# Fitting a minibinder to an asparagine-rich repeat protein

The target, a bacterial tetratricopeptide repeat protein, presents helices lined with asparagines and interspersed with leucines, tyrosines and charged residues. A binder must replace the water around those polar groups with suitable partners while also fitting the nonpolar patches. The candidate is an 85-residue minibinder. Every structure here, and every gain, loss or tie, is computed rather than measured.

Target sequence: GLAKNNLCQYEEAIKDYDKAIEIDPNNRNAYYNRGLAKNNLGQYEEAIKDYDKAIELDPNYSKAYNNRGLAKNNLGQYEEAIKDYDKAIEIDPNYRNAYNNRGNAKNNLGQYQEALKDYKKALELDPNNDTARENIKNIQNQYGFR

Starting binder: SDDERLRRLIERSYRQLKAAVRRGRDTGELEVAISVTDRDRPYSQFNYEVALDEDFDVEDAERFIRRAMYNLRARGFRVVSVDVD

Co-folded model of the target and the binder:
Amino acid sequence: GLAKNNLCQYEEAIKDYDKAIEIDPNNRNAYYNRGLAKNNLGQYEEAIKDYDKAIELDPNYSKAYNNRGLAKNNLGQYEEAIKDYDKAIEIDPNYRNAYNNRGNAKNNLGQYQEALKDYKKALELDPNNDTARENIKNIQNQYGFR
Amino acid sequence: SDDERLRRLIERSYRQLKAAVRRGRDTGELEVAISVTDRDRPYSQFNYEVALDEDFDVEDAERFIRRAMYNLRARGFRVVSVDVD
Repeated sequence: GLAKNNLCQYEEAIKDYDKAIEIDPNNRNAYYNRGLAKNNLGQYEEAIKDYDKAIELDPNYSKAYNNRGLAKNNLGQYEEAIKDYDKAIEIDPNYRNAYNNRGNAKNNLGQYQEALKDYKKALELDPNNDTARENIKNIQNQYGFR
Repeated sequence: SDDERLRRLIERSYRQLKAAVRRGRDTGELEVAISVTDRDRPYSQFNYEVALDEDFDVEDAERFIRRAMYNLRARGFRVVSVDVD
């Protein structure tokens, strides 16, 4: 299931997770991974429903909050995405992708100073994050922030 | 040249990729995050969890990432970075 999900066979992966959920309706990981597959197919609203269930089953599942935020970001729901990234970061303050993703959502909202803070944190946690570095430069050059 | 850019992204990640596959044998999975842009949502990311069986190696991981990047390009996304864990 997971290997096929990751090789762009998302429809087959969803079927496998459907079966896993039938067998164990409390399988947090199956809901989460079905959400990942749905998001990769562009089914963002359906992915959010699966992430909702994963979070209900484990409210400290930082990955599920982060990926629900990504689905919301893909829908243009940037404020709601930021709330999810906030929670992911509260649970795991070293979750480098969540800082980058929150920065992206803030950047999409035009909140450049706040995005800059998040990108700088992402870069601190991963000095090889070229996207964060480039986004920092773009904000500083175009909008005059230091 | 998008293909050259994607190749350089993979090469930069190679040390991370080897370490992530090694750790993934302990956890049974590899995490991949691919950061993209497009016209409608200029800052976005797609996440993947790859199940590691006993035969899955670094070359399999590289092939997965390359396929994922090209599939995202086919959907109109521009790939800007790859992160593995």

Each mutant is built from and compared with the reference, the best design so far. Mutations are always in the binder.

## E29→Q/E31→N/F64→I

What happens when two strand 1 glutamates become amides and a helix 2 phenylalanine shrinks?

Prediction: Computed binding goes down. Both glutamates lose their salt bridges to target K63, and neither amide finds a steady partner. I64 keeps contact with target L7 but not N6. Lost charge pairing may contribute.

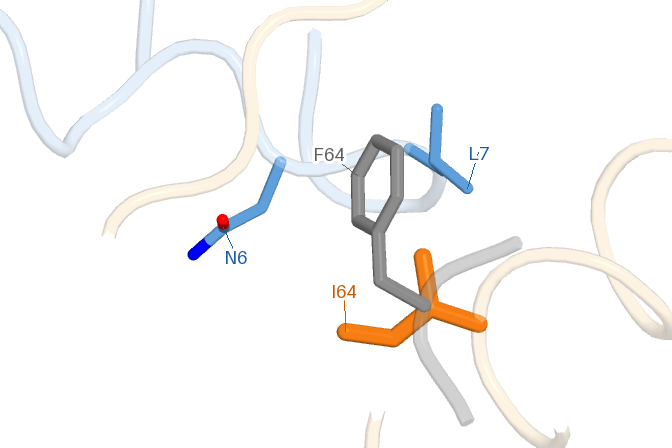
F64→I beside target N6 and L7, with the old side chain gray, the new one orange and target residues blue. In every panel, a dashed line is a polar contact in that particular model; the text goes by what most predictions agree on, which may be fewer bonds.

## T27→D/Y43→I/F64→E

How do acids in a loop and helix 2 combine with isoleucine on strand 2?

Prediction: The calculation favors this mutant, making it the reference. The pose shifts. D27, I43 and E64 only graze the target, whereas Y43 and F64 packed against it. Binder E31 gains a hydrogen bond to target Y95, but both salt bridges to target K63 disappear. These contacts do not readily explain the gain.

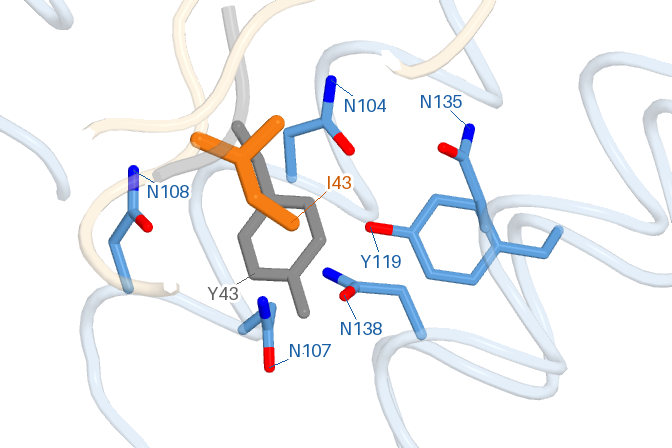
Y43→I near target N104, N107 and N108.

## I43→R/V50→I

Can strand 2 take an arginine and a larger branched residue?

Prediction: Computed binding falls sharply. Previously, I43 brushed target N73 and N104, and V50 had no steady contact. The mutant cannot be placed reliably, so the cause is uncertain.

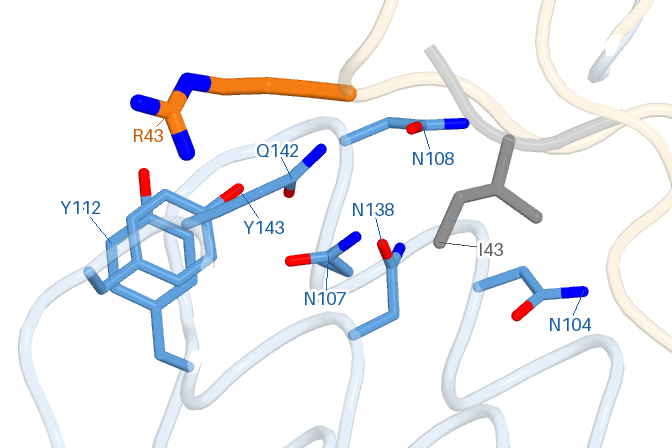
I43→R overlaid on the reference pose, near target N104, N107 and N108.

## R15→N/E49→K

What follows from removing a helix 1 charge and reversing one on strand 2?

Prediction: The mutant is disfavored by the calculation. E49 hydrogen-bonded to target Y32, lay against L36 and paired with K63. Lysine reaches target L2 and N33 instead, plausibly a poor trade near positive K63. Position 15 has no steady contact either way.

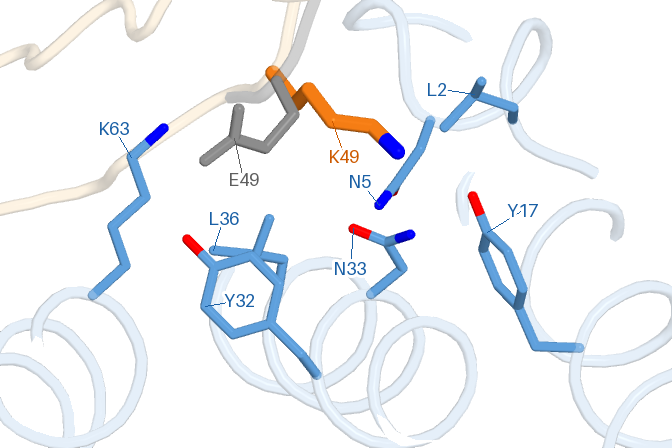
E49→K among target Y32, N33, L36 and K63.

## F46→I/A61→M/D83→E

What if strand 2 loses a ring while helix 2 and strand 3 gain longer side chains?

Prediction: Computed binding drops steeply. In the reference, F46 rests on target N40, D83 pairs with target R96, and A61 has no steady partner. With no dependable new pose, the loss cannot be assigned.

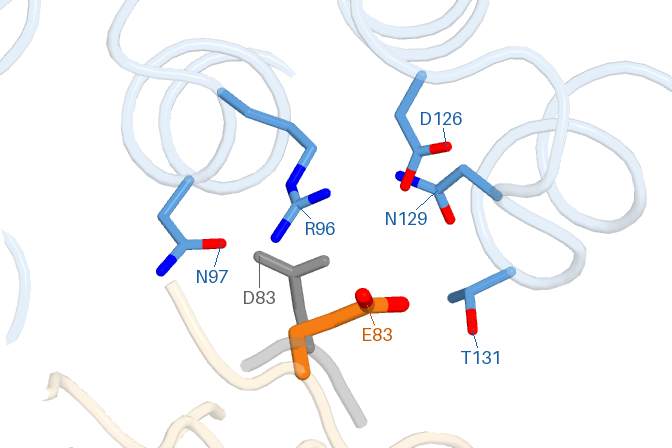
D83→E near target R96 and D126.

## F46→G/N47→L/D85→Y

How do glycine and leucine on strand 2 fare with tyrosine ending strand 3?

Prediction: Computed binding goes down. G46 scarcely reaches target N40. L47 keeps the backbone hydrogen bond to target N40 and trades a side-chain bond to N67 for packing on L36 and L70. Y85 gives up the salt bridge to target R96. The new packing may not repay these losses.

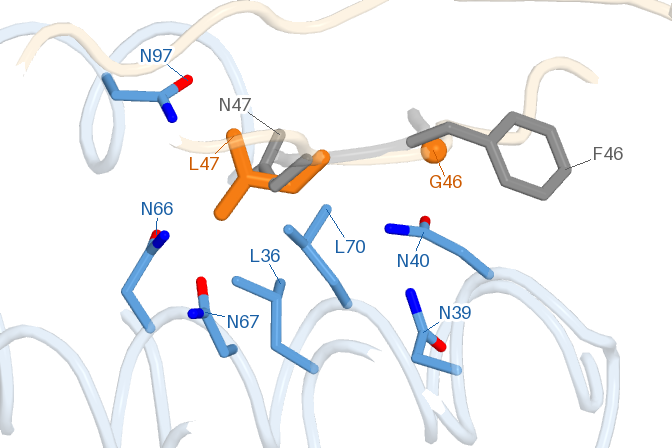
N47→L and F46→G near target L36, N40, N67 and L70.

## E49→P/D83→R/D85→P

What if two prolines and an arginine replace acids on strands 2 and 3?

Prediction: The calculation strongly disfavors this, and no reliable pose emerges. The acids paired with target K63 and R96. Proline also lacks a backbone NH, so it may disturb the sheet.

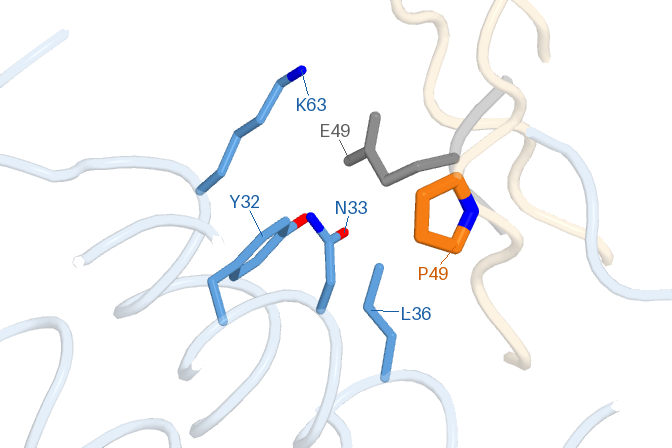
E49→P overlaid on the reference pose, beside target Y32, L36 and K63.

## I43→R/Q45→N/R67→F

Do arginine and a shorter amide on strand 2 suit a new ring on helix 2?

Prediction: Computed binding goes far down. The pose shifts, with R43 reaching target N107 and Q142, and F67 grazing N6. Q45 hydrogen-bonded to target N97 and N101, whereas N45 meets N104 and N108. Both R43 mutants fare badly, suggesting a poor fit, though neither isolates it.

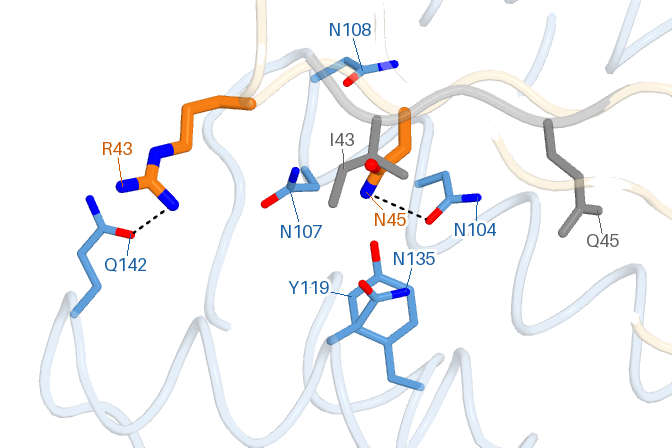
Q45→N and I43→R near target N104, N108 and Q142, with the old binder overlaid on the new pose.

## F46→V/E64→D

What comes of shortening side chains on strand 2 and helix 2?

Prediction: The pair is disfavored by the calculation. V46 still touches target N40, and D64 packs against target L7 where E64 skimmed L2, A3 and N5. The contacts offer no clear explanation.

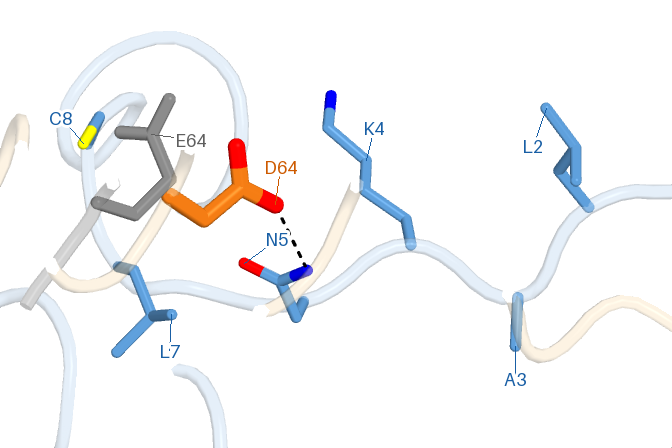
E64→D near target L2, A3, N5 and L7.

## N47→Y/D85→N

How do a strand 2 tyrosine and a neutral end to strand 3 compare?

Prediction: Computed binding falls a long way. Y47 packs on target L36 and L70 but loses the hydrogen bond to N67. N85 bonds to target N97, while binder positions 83 and 85 both lose salt bridges to target R96. Ring bulk or lost charge pairing could be responsible.

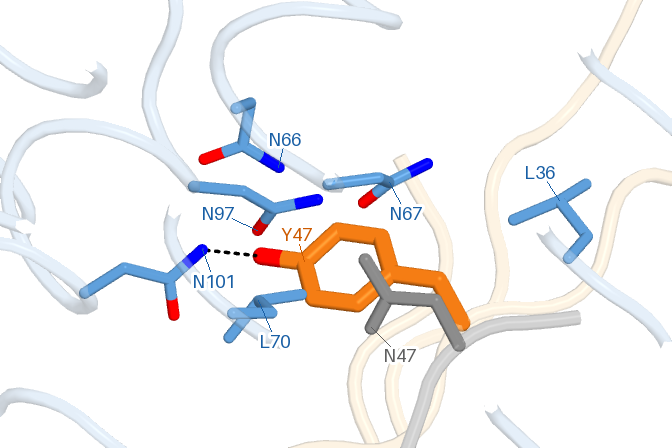
N47→Y near target L36, N67 and L70.

## P42→R/F77→Y

What do arginine on strand 2 and an added hydroxyl in a loop bring?

Prediction: Computed binding goes up greatly, and this becomes the reference. P42 packed on target N108, whereas R42 hydrogen-bonds to target Y78. F77 had no steady contact, but Y77 bonds to target Y44, as binder R75 now does. Pairing with these tyrosines plausibly helps, though the mutations share the credit.

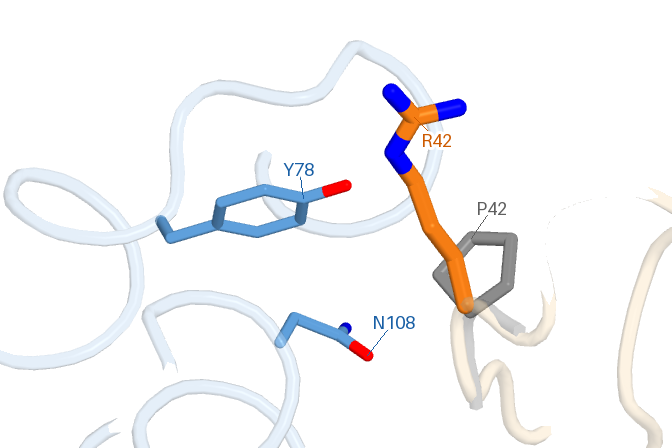
P42→R beside target Y78 and N108.

## R41→K/D53→E/E64→R

Does reversing a helix 2 charge matter, alongside conservative swaps on strand 2 and a loop?

Prediction: Computed binding is about level, so the reference stays. K41 still grazes target N108, and E53 loses a faint contact with target K4. Like E64, R64 lies against target L7, suggesting that either charge is tolerated.

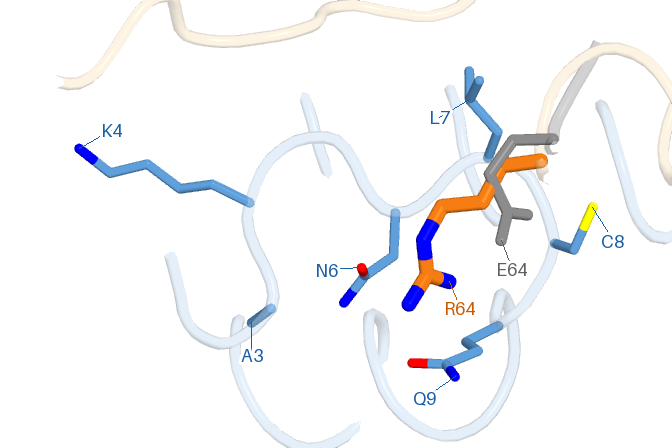
E64→R near target L7 and C8.

## N47→E/D53→T/A61→M

What about an acid on strand 2, threonine in a loop and methionine on helix 2?

Prediction: The calculation shows no real preference, and the reference stands. E47 exchanges hydrogen bonds with target N40 and N67 for ones with N66 and N101. M61 packs more fully on target L7, while T53 has no steady contact. Gains and losses may cancel.

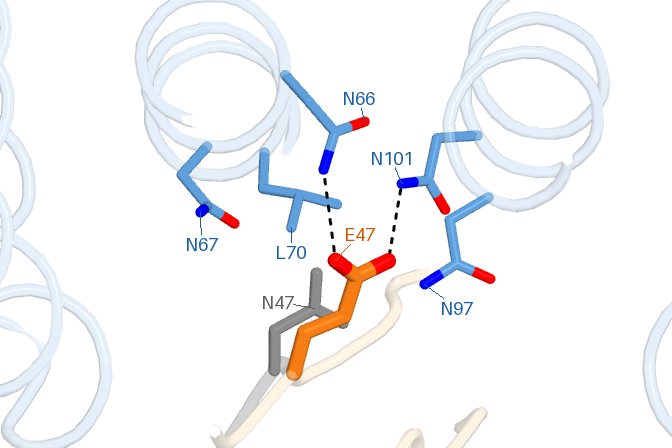
N47→E among target N66, N67, L70 and N101.

## N47→L/Y48→L/D83→H

How do two strand 2 leucines fare with histidine on strand 3?

Prediction: Computed binding goes up, giving a new reference. L47 retains the backbone bond to target N40 and packing on L70. L48 meets target N5, leaving the tyrosine's contacts with L7, Y10 and N40. H83 replaces an acid near target D126 with a hydrogen bond to it and packs on N129. Relieved repulsion is a plausible contributor. L47 also appeared in a disfavored mutant, so its own effect is unresolved.

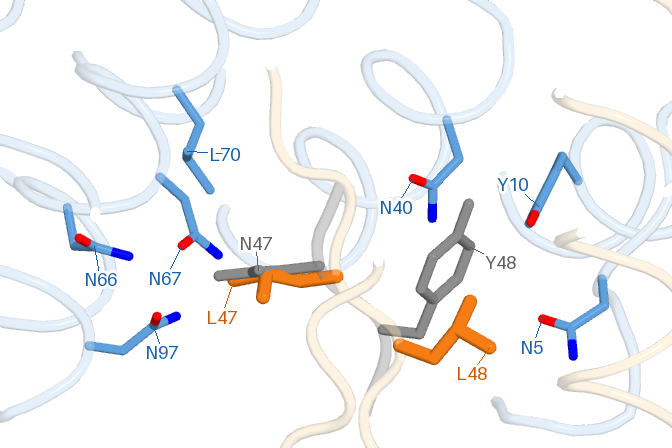
N47→L and Y48→L near target N5, Y10, N40 and L70.

## F46→Y/L48→Q/V82→N

Can strands 2 and 3 take three more polar side chains?

Prediction: The mutant is heavily disfavored by the calculation and has no trustworthy pose. In the reference, F46 packs on target Y44 and N74, L48 rests on N5, and V82 brushes T131. Burying extra polar groups may be costly.

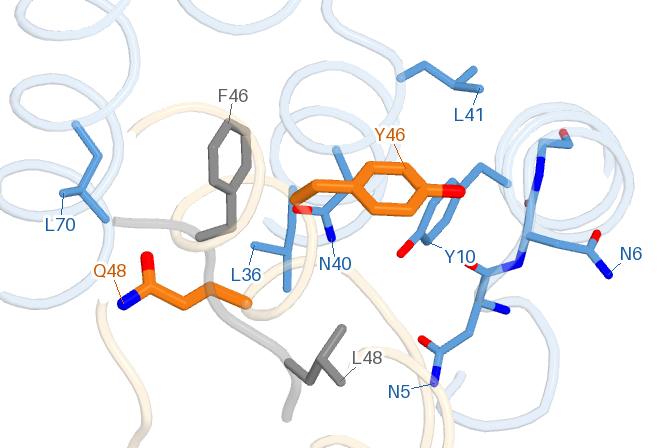
L48→Q and F46→Y overlaid on the reference pose, near target N5, Y10 and N40.

## R42→M/E49→R

What if strand 2 loses one arginine and gains another?

Prediction: Computed binding goes down sharply. M42 keeps contact with target N108 and adds Y78. R49 bonds to target N33 but abandons Y32 and L36, echoing K49 and suggesting that a positive charge fits poorly here.

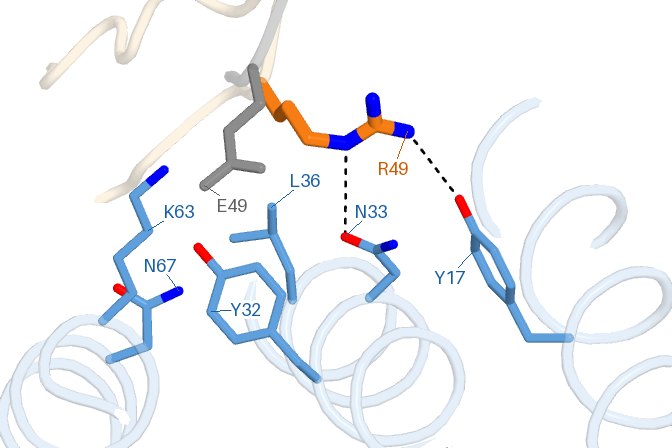
E49→R near target Y32, N33, L36 and K63.

## The resulting design

The best design carries T27→D/P42→R/Y43→I/N47→L/Y48→L/F64→E/F77→Y/D83→H. The calculation favors it strongly over the start and models its interface with confidence.

Final binder: SDDERLRRLIERSYRQLKAAVRRGRDDGELEVAISVTDRDRRISQFLLEVALDEDFDVEDAEREIRRAMYNLRARGYRVVSVHVD

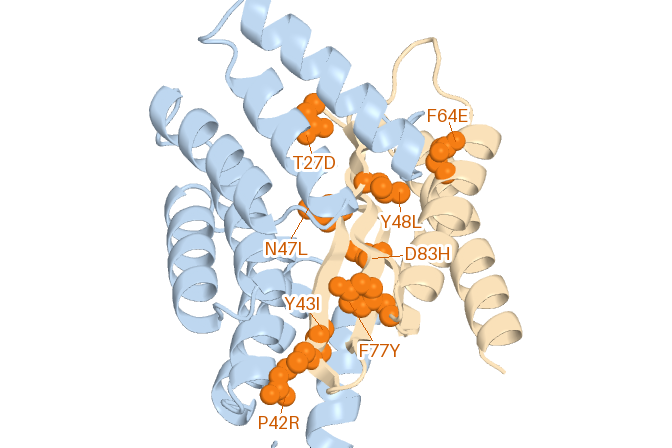
The final complex, with the target pale blue, the binder pale orange and side chains that differ from the start as orange spheres.

## What the predictions favor

Binder strand 2 carries the modelled interface. Backbone groups at 43 and 47 bond to target N73, N108 and N40, while S44 and Q45 offer polar side chains to target N74, N97 and N101. The favored design has branched nonpolar residues at 43, 47 and 48, phenylalanine at 46 against target Y44, and glutamate at 49 bonding to target Y32.

Around that strand, the predictions favor R42 together with Y77, whose hydroxyl reaches target Y44. They also favor a hydrogen-bonding histidine at 83 beside target D126, and acids at 29 and 85 facing target K63 and R96.

Avoid arginine at 43, positive charge at 49, prolines replacing the strand acids, and loss of F46 or D85. Each appears only in disfavored mutants, though always alongside other mutations.